# Reshaping a nanobody against a CopG family regulator

The target is a CopG family transcriptional regulator from Chloroflexota, or possibly one domain of it. The site is mostly helical, with an adjoining loop, and mixes aromatic and acidic side chains.

Target sequence: MIHRNDITAKIYERLSGQINDATLAAWAFDHFYAIEQAEEEVEANAQELVADALDELMFADEKPFALDDADLRRLIARLQQP

Starting nanobody: QVQLQESGGGLVQAGGSLRLTCALSERTLNIYKLGWFRQPPGKEREFVASLGLRSGSTHYTDSVKGRFTISRDNAENTLYLQMNSLKTEDTAVYYCAAFNRPPGNGEISLDYWGQGTQVTVSS

All structures and changes in binding here come from computation, not experiment. Numbering is sequential along each chain, and residues belong to the nanobody unless marked as the target's. Each variant modifies the baseline, the best design so far, in its binding loops, CDR1 to CDR3.

## What do serine 55 to phenylalanine, phenylalanine 99 to leucine and arginine 101 to valine do?

Result: The trio is predicted to be deleterious and is dropped. Neither this variant nor the starting nanobody can be placed reliably on the target, so contacts cannot explain the difference.

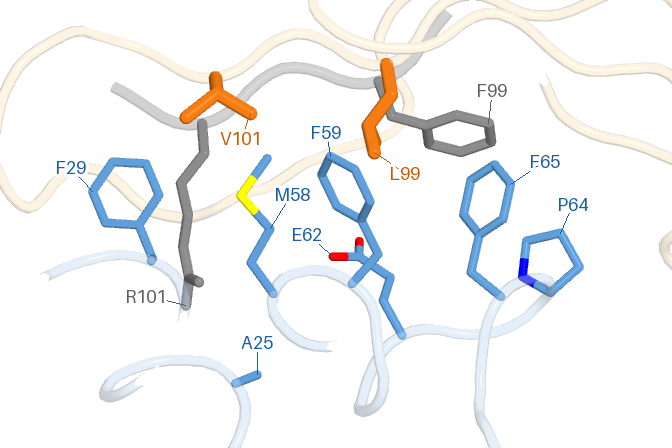
Phenylalanine 99 to leucine and arginine 101 to valine (old side chains gray, new orange), with target Phe29, Phe59 and Phe65 in blue. The close-ups each come from a single predicted structure, whose polar contacts are dashed; the description keeps to bonds found in a majority of the models.

## What about arginine 101 to lysine?

Result: This mutation is predicted to stabilize the complex and sets a new baseline. A credible binding position emerges, with Lys101 in CDR3 lying against target Phe29 and Phe59. It also forms a hydrogen bond to the target's Met58 backbone and a salt bridge to its Glu62. A long, positively tipped side chain plausibly suits aromatic rings bordered by an acid, though that describes arginine too.

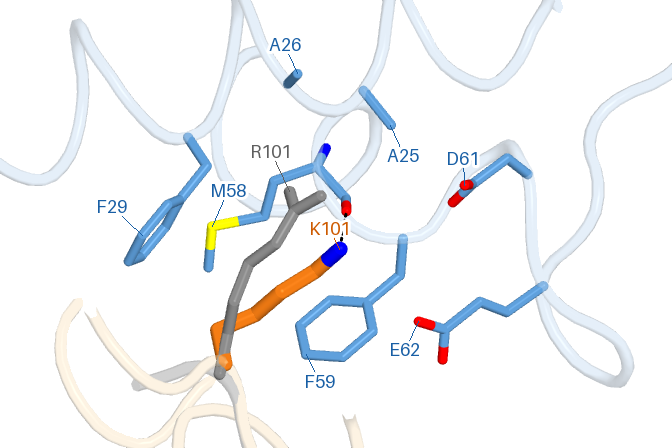
Arginine 101 to lysine, with target Phe29, Met58, Phe59 and Glu62.

## How do lysine 33 to isoleucine, serine 55 to leucine and histidine 59 to tyrosine fare?

Result: They are predicted to destabilize the complex greatly and are discarded. In the baseline, Lys33 forms a salt bridge and Ser55 a hydrogen bond with target Asp55, while His59 only grazes the surface. The variant has no dependable placement, and no single mutation can be blamed.

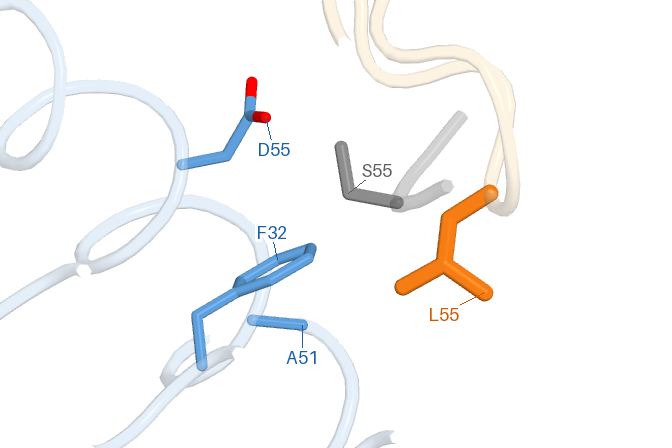
Serine 55 to leucine, overlaid on the earlier design's pose, with target Phe32, Ala51 and Asp55.

## What follows from lysine 33 to isoleucine with glycine 52 to arginine?

Result: The pair is predicted to be strongly beneficial and is carried forward. In CDR1, Ile33 gives up lysine's salt bridge but still rests on target Phe59 and Phe65. In CDR2, where glycine offered little contact, Arg52 hydrogen-bonds to the target's Asp55 backbone and leans on its Glu56.

Elsewhere, Phe47 shifts from target Phe65 to Pro64, and Arg54 moves a salt bridge from target Glu36 to Glu48. Hydrocarbon beside the rings and arginine beside the acids may be a better arrangement, but the two contributions cannot be separated.

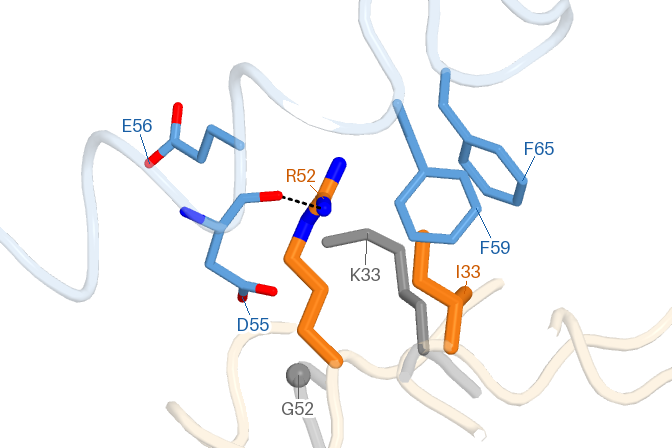
Lysine 33 to isoleucine and glycine 52 to arginine, with target Asp55, Glu56, Phe59 and Phe65.

## What do leucine 29 to serine, asparagine 100 to alanine and proline 102 to tyrosine do?

Result: Together they are predicted to stabilize the complex, and all join the baseline. Positions 29 and 100 make no lasting contact, and 102 only brushes target Phe29, before and after. The benefit may be indirect: Pro103 now meets target Phe29, and Asp111 no longer sits near the like charge of target Glu62.

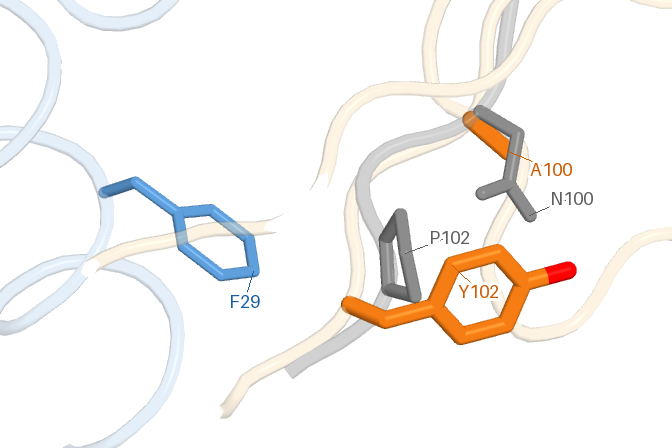
Proline 102 to tyrosine and asparagine 100 to alanine, with target Phe29.

## Does glycine 106 to proline matter?

Result: It is predicted to be neutral, so the baseline stands. Unlike glycine, this CDR3 proline rests against target Ala26, Phe29 and Asp30. However, Glu107 leaves target Phe29 and Arg52 loses a salt bridge to target Asp55, perhaps cancelling the gain.

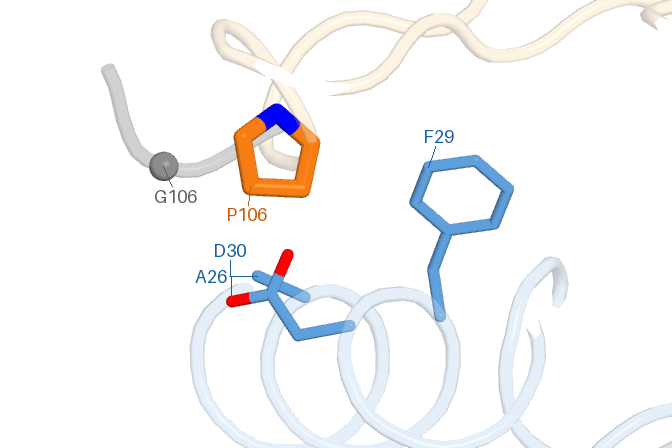
Glycine 106 to proline, with the old binder overlaid on the new pose beside target Ala26, Phe29 and Asp30.

## And glutamate 107 to proline?

Result: The prediction is again neutral, and glutamate stays. Proline keeps the contact with target Phe29 and adds target Ala26, apparently too little to matter alone.

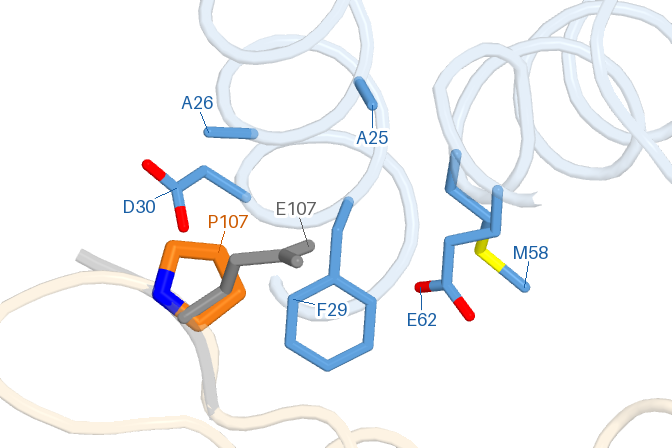
Glutamate 107 to proline, with target Ala26, Phe29 and Asp30.

## What does serine 55 to glycine change?

Result: Predicted stability is about the same, and the mutation is set aside. Serine only skims target Asp52 and glycine makes no lasting contact, so there is probably little to lose.

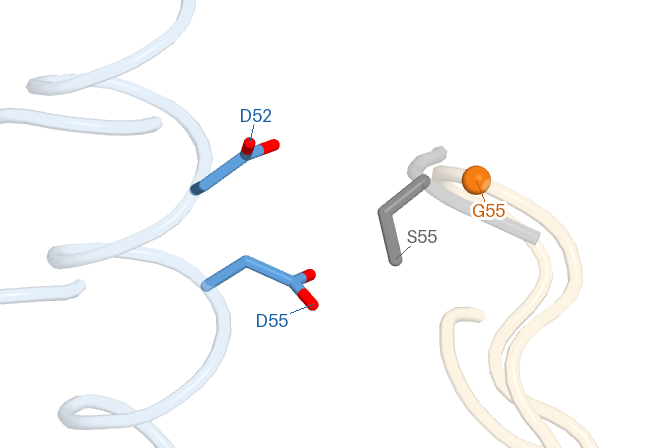
Serine 55 to glycine, with target Asp52 and Asp55.

## How does tyrosine 32 to lysine fare?

Result: The swap is predicted to be neutral and is not kept. In CDR1, tyrosine spans target Phe29, Phe32, Met58 and Phe59. Lysine holds only the last two but adds a salt bridge to target Glu36, which may repay the lost aromatic packing.

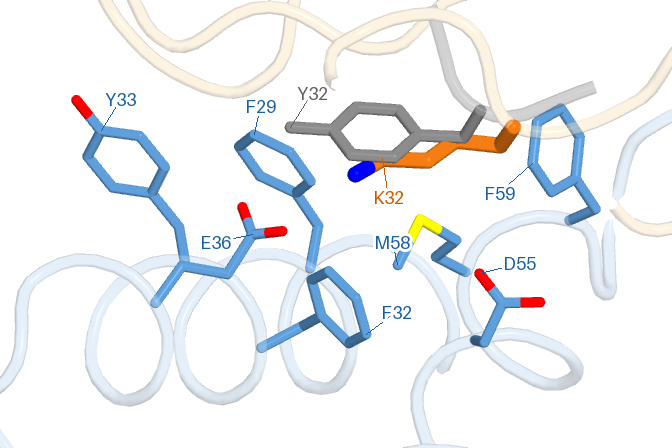
Tyrosine 32 to lysine, with target Phe29, Phe32, Glu36, Met58 and Phe59.

## What about glutamate 107 to glycine?

Result: This variant is predicted to be neutral, leaving the baseline in place. Packing against target Phe29 fades at both position 107 and Pro103, suggesting that these contacts contribute little here.

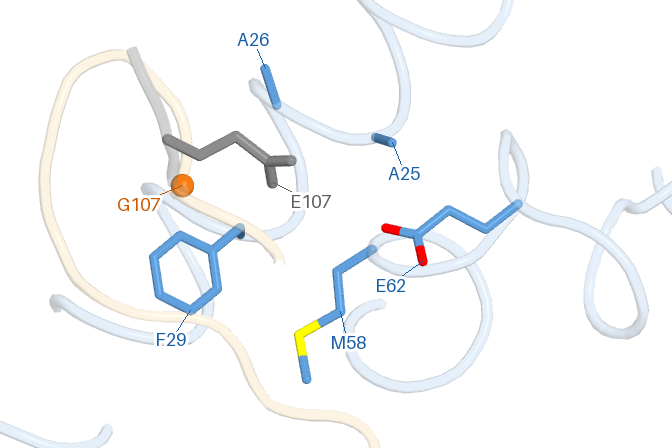
Glutamate 107 to glycine, with target Ala26 and Phe29.

## What comes of tyrosine 102 to proline, glutamate 107 to glycine, isoleucine 108 to alanine and aspartate 111 to serine?

Result: These CDR3 mutations are predicted to be neutral together, and none is adopted. Of the residues replaced, only Glu107 sits firmly against the target, which may explain the tolerance. Arg52's salt bridge to target Asp55 and Pro103's contact with target Phe29 also disappear without evident net cost.

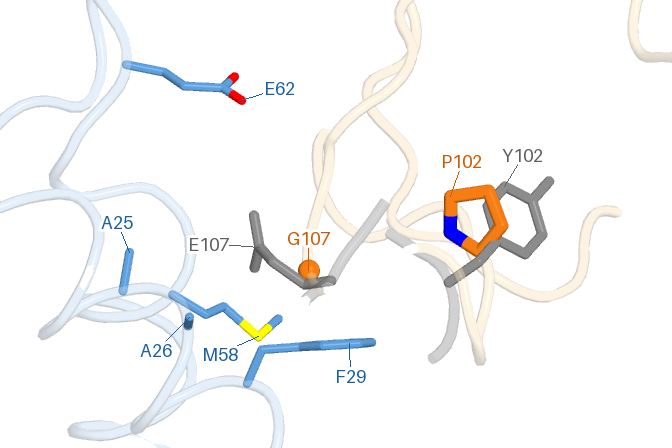
Glutamate 107 to glycine and tyrosine 102 to proline, with target Ala26 and Phe29.

## Does tyrosine 32 to serine matter?

Result: Serine is predicted to destabilize the complex, so tyrosine remains. Of tyrosine's packing partners, only target Phe59 is left. Ser32 gains a hydrogen bond to target Asp55, while Arg52 loses its salt bridge there. Since lysine is tolerated, this position seems to need reach across the hydrophobic patch more than a ring.

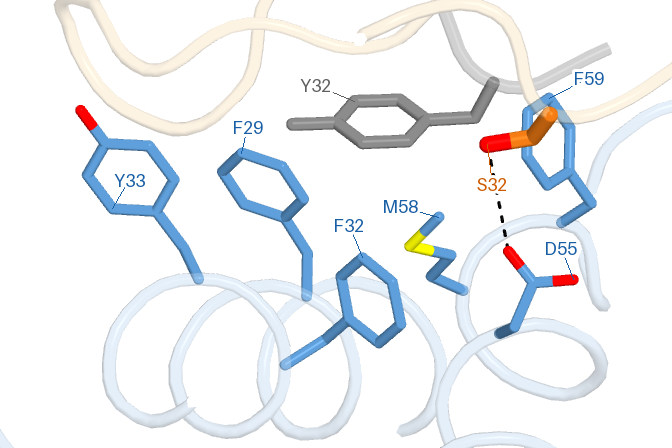
Tyrosine 32 to serine, with target Phe29, Phe32, Asp55, Met58 and Phe59.

## What do arginine 54 to glutamine, serine 55 to glycine, glycine 106 to proline and glutamate 107 to proline do?

Result: The combination is predicted to be beneficial and becomes the baseline. In CDR2, Gln54 replaces salt bridges to target Glu48 and Asp52 with a hydrogen bond to the latter. It stays against target Phe32 and Ala51 and also meets target Asp55. Pro107 covers target Ala26 and Phe29, while Gly55 and Pro106 make little or no contact.

The last three mutations were each predicted to be neutral alone, so the gain may come from glutamine or from their joint effect. Adjacent prolines could, for instance, stiffen CDR3.

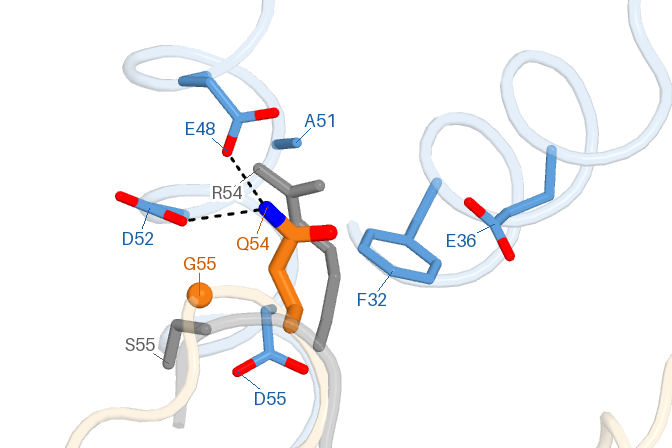
Arginine 54 to glutamine and serine 55 to glycine, with target Phe32, Glu48, Ala51, Asp52 and Asp55.

## How about lysine 101 to arginine with serine 109 to asparagine?

Result: The pair is predicted to be neutral and is not retained. Arginine reproduces most of lysine's contacts, including the salt bridge, so either seems workable in this setting. Asn109 loses serine's hydrogen bond to target Glu62, and Asp111 again approaches that acid.

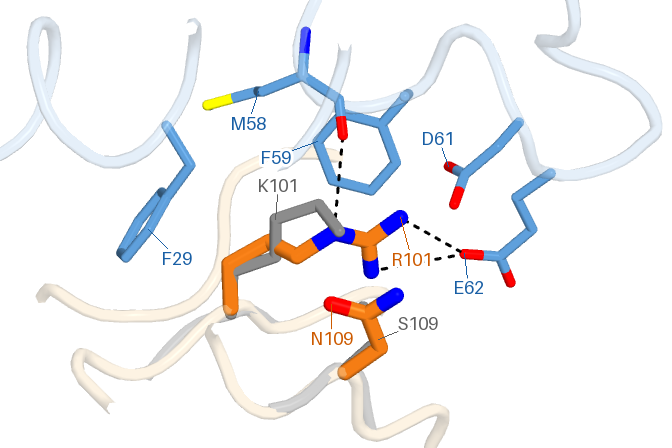
Lysine 101 to arginine and serine 109 to asparagine, with target Phe29, Met58, Phe59 and Glu62.

## What follows from asparagine 30 to arginine, phenylalanine 99 to serine and proline 107 to threonine?

Result: This set is predicted to be strongly deleterious and is dropped. The nanobody no longer settles reliably on the target. In the baseline, Asn30 grazes target Tyr33, Pro107 meets target Ala26 and Phe29, and Phe99 lies against target Phe59 and Phe65. Losing the Phe99 ring is a plausible cause, but it is not tested alone.

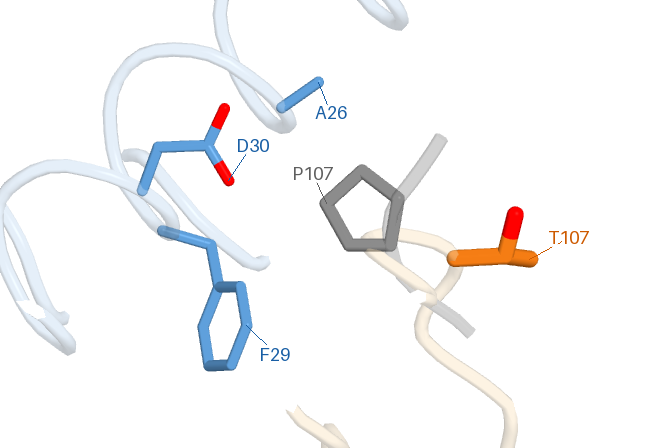
Proline 107 to threonine, overlaid on the earlier design's pose, with target Ala26, Phe29 and Asp30.

## What does serine 50 to lysine change?

Result: Lysine is predicted to destabilize the complex, and serine stays. This CDR2 position goes from skimming target Phe65 to pressing against it, and Arg52 gains contact with target Asp55. Those additions do not explain the loss, though confining a charge beside a hydrophobic residue might.

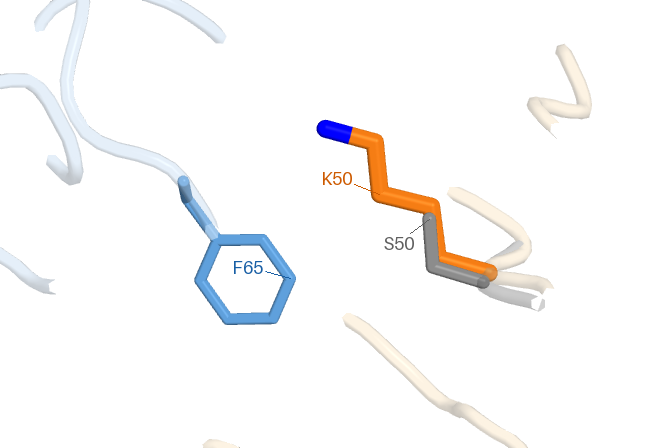
Serine 50 to lysine, with target Phe65.

## How do asparagine 30 to tyrosine, isoleucine 33 to methionine and tyrosine 102 to methionine fare?

Result: They are predicted to be deleterious together, so the baseline holds. Tyr30 makes fuller contact with target Tyr33, Met33 keeps target Phe59 and Phe65, and position 102 still only brushes target Phe29. The contacts offer no clear cause.

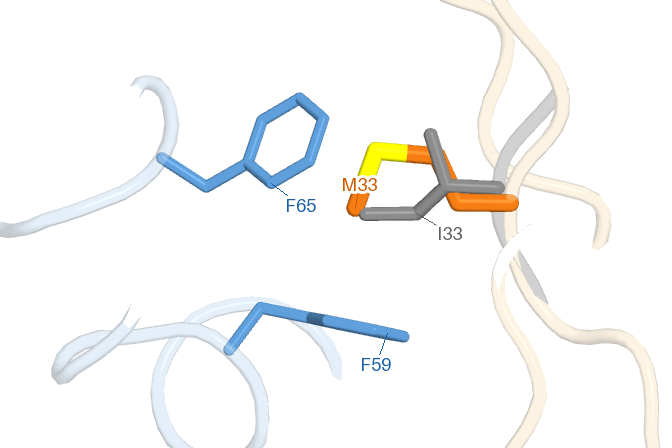
Isoleucine 33 to methionine, with target Phe59 and Phe65.

## What does this target want from a binder?

The best design carries Ser29, Ile33, Arg52, Gln54, Gly55, Ala100, Lys101, Tyr102, Pro106 and Pro107. It is predicted to form a far more stable complex than the starting nanobody, with a confidently modelled interface.

Final sequence: QVQLQESGGGLVQAGGSLRLTCALSERTSNIYILGWFRQPPGKEREFVASLRLQGGSTHYTDSVKGRFTISRDNAENTLYLQMNSLKTEDTAVYYCAAFAKYPGNPPISLDYWGQGTQVTVSS

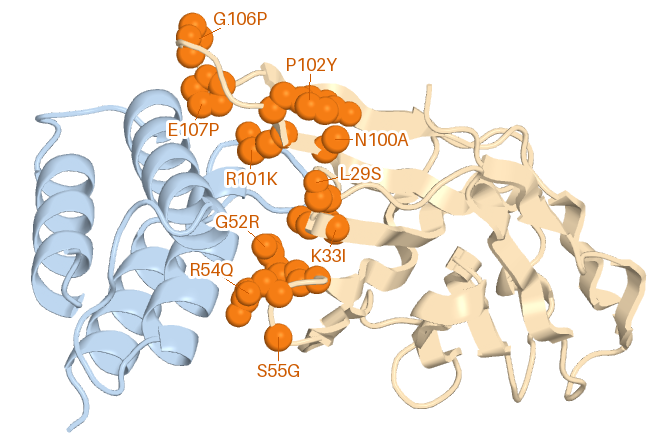
The final complex, with the target pale blue, the binder pale orange and side chains that differ from the start as orange spheres.

The predictions favor covering the target's Phe29, Phe32, Met58, Phe59 and Phe65. On the nanobody, that means a large side chain at 32, isoleucine at 33 and phenylalanine at 99, with framework Phe37 and Phe47 against target Pro64. A long, positive residue at 101 links that patch to target Glu62.

Along the target's acidic stretch from Asp52 to Glu56, they favor the hydrogen-bond donors Arg52 and Gln54, although each arrives alongside other mutations. Positions 106 and 107 are more forgiving. The predictions argue against serine at 32, lysine at 50, and the combinations that remove the ring at 99 or put a bulky hydrophobic residue at 55.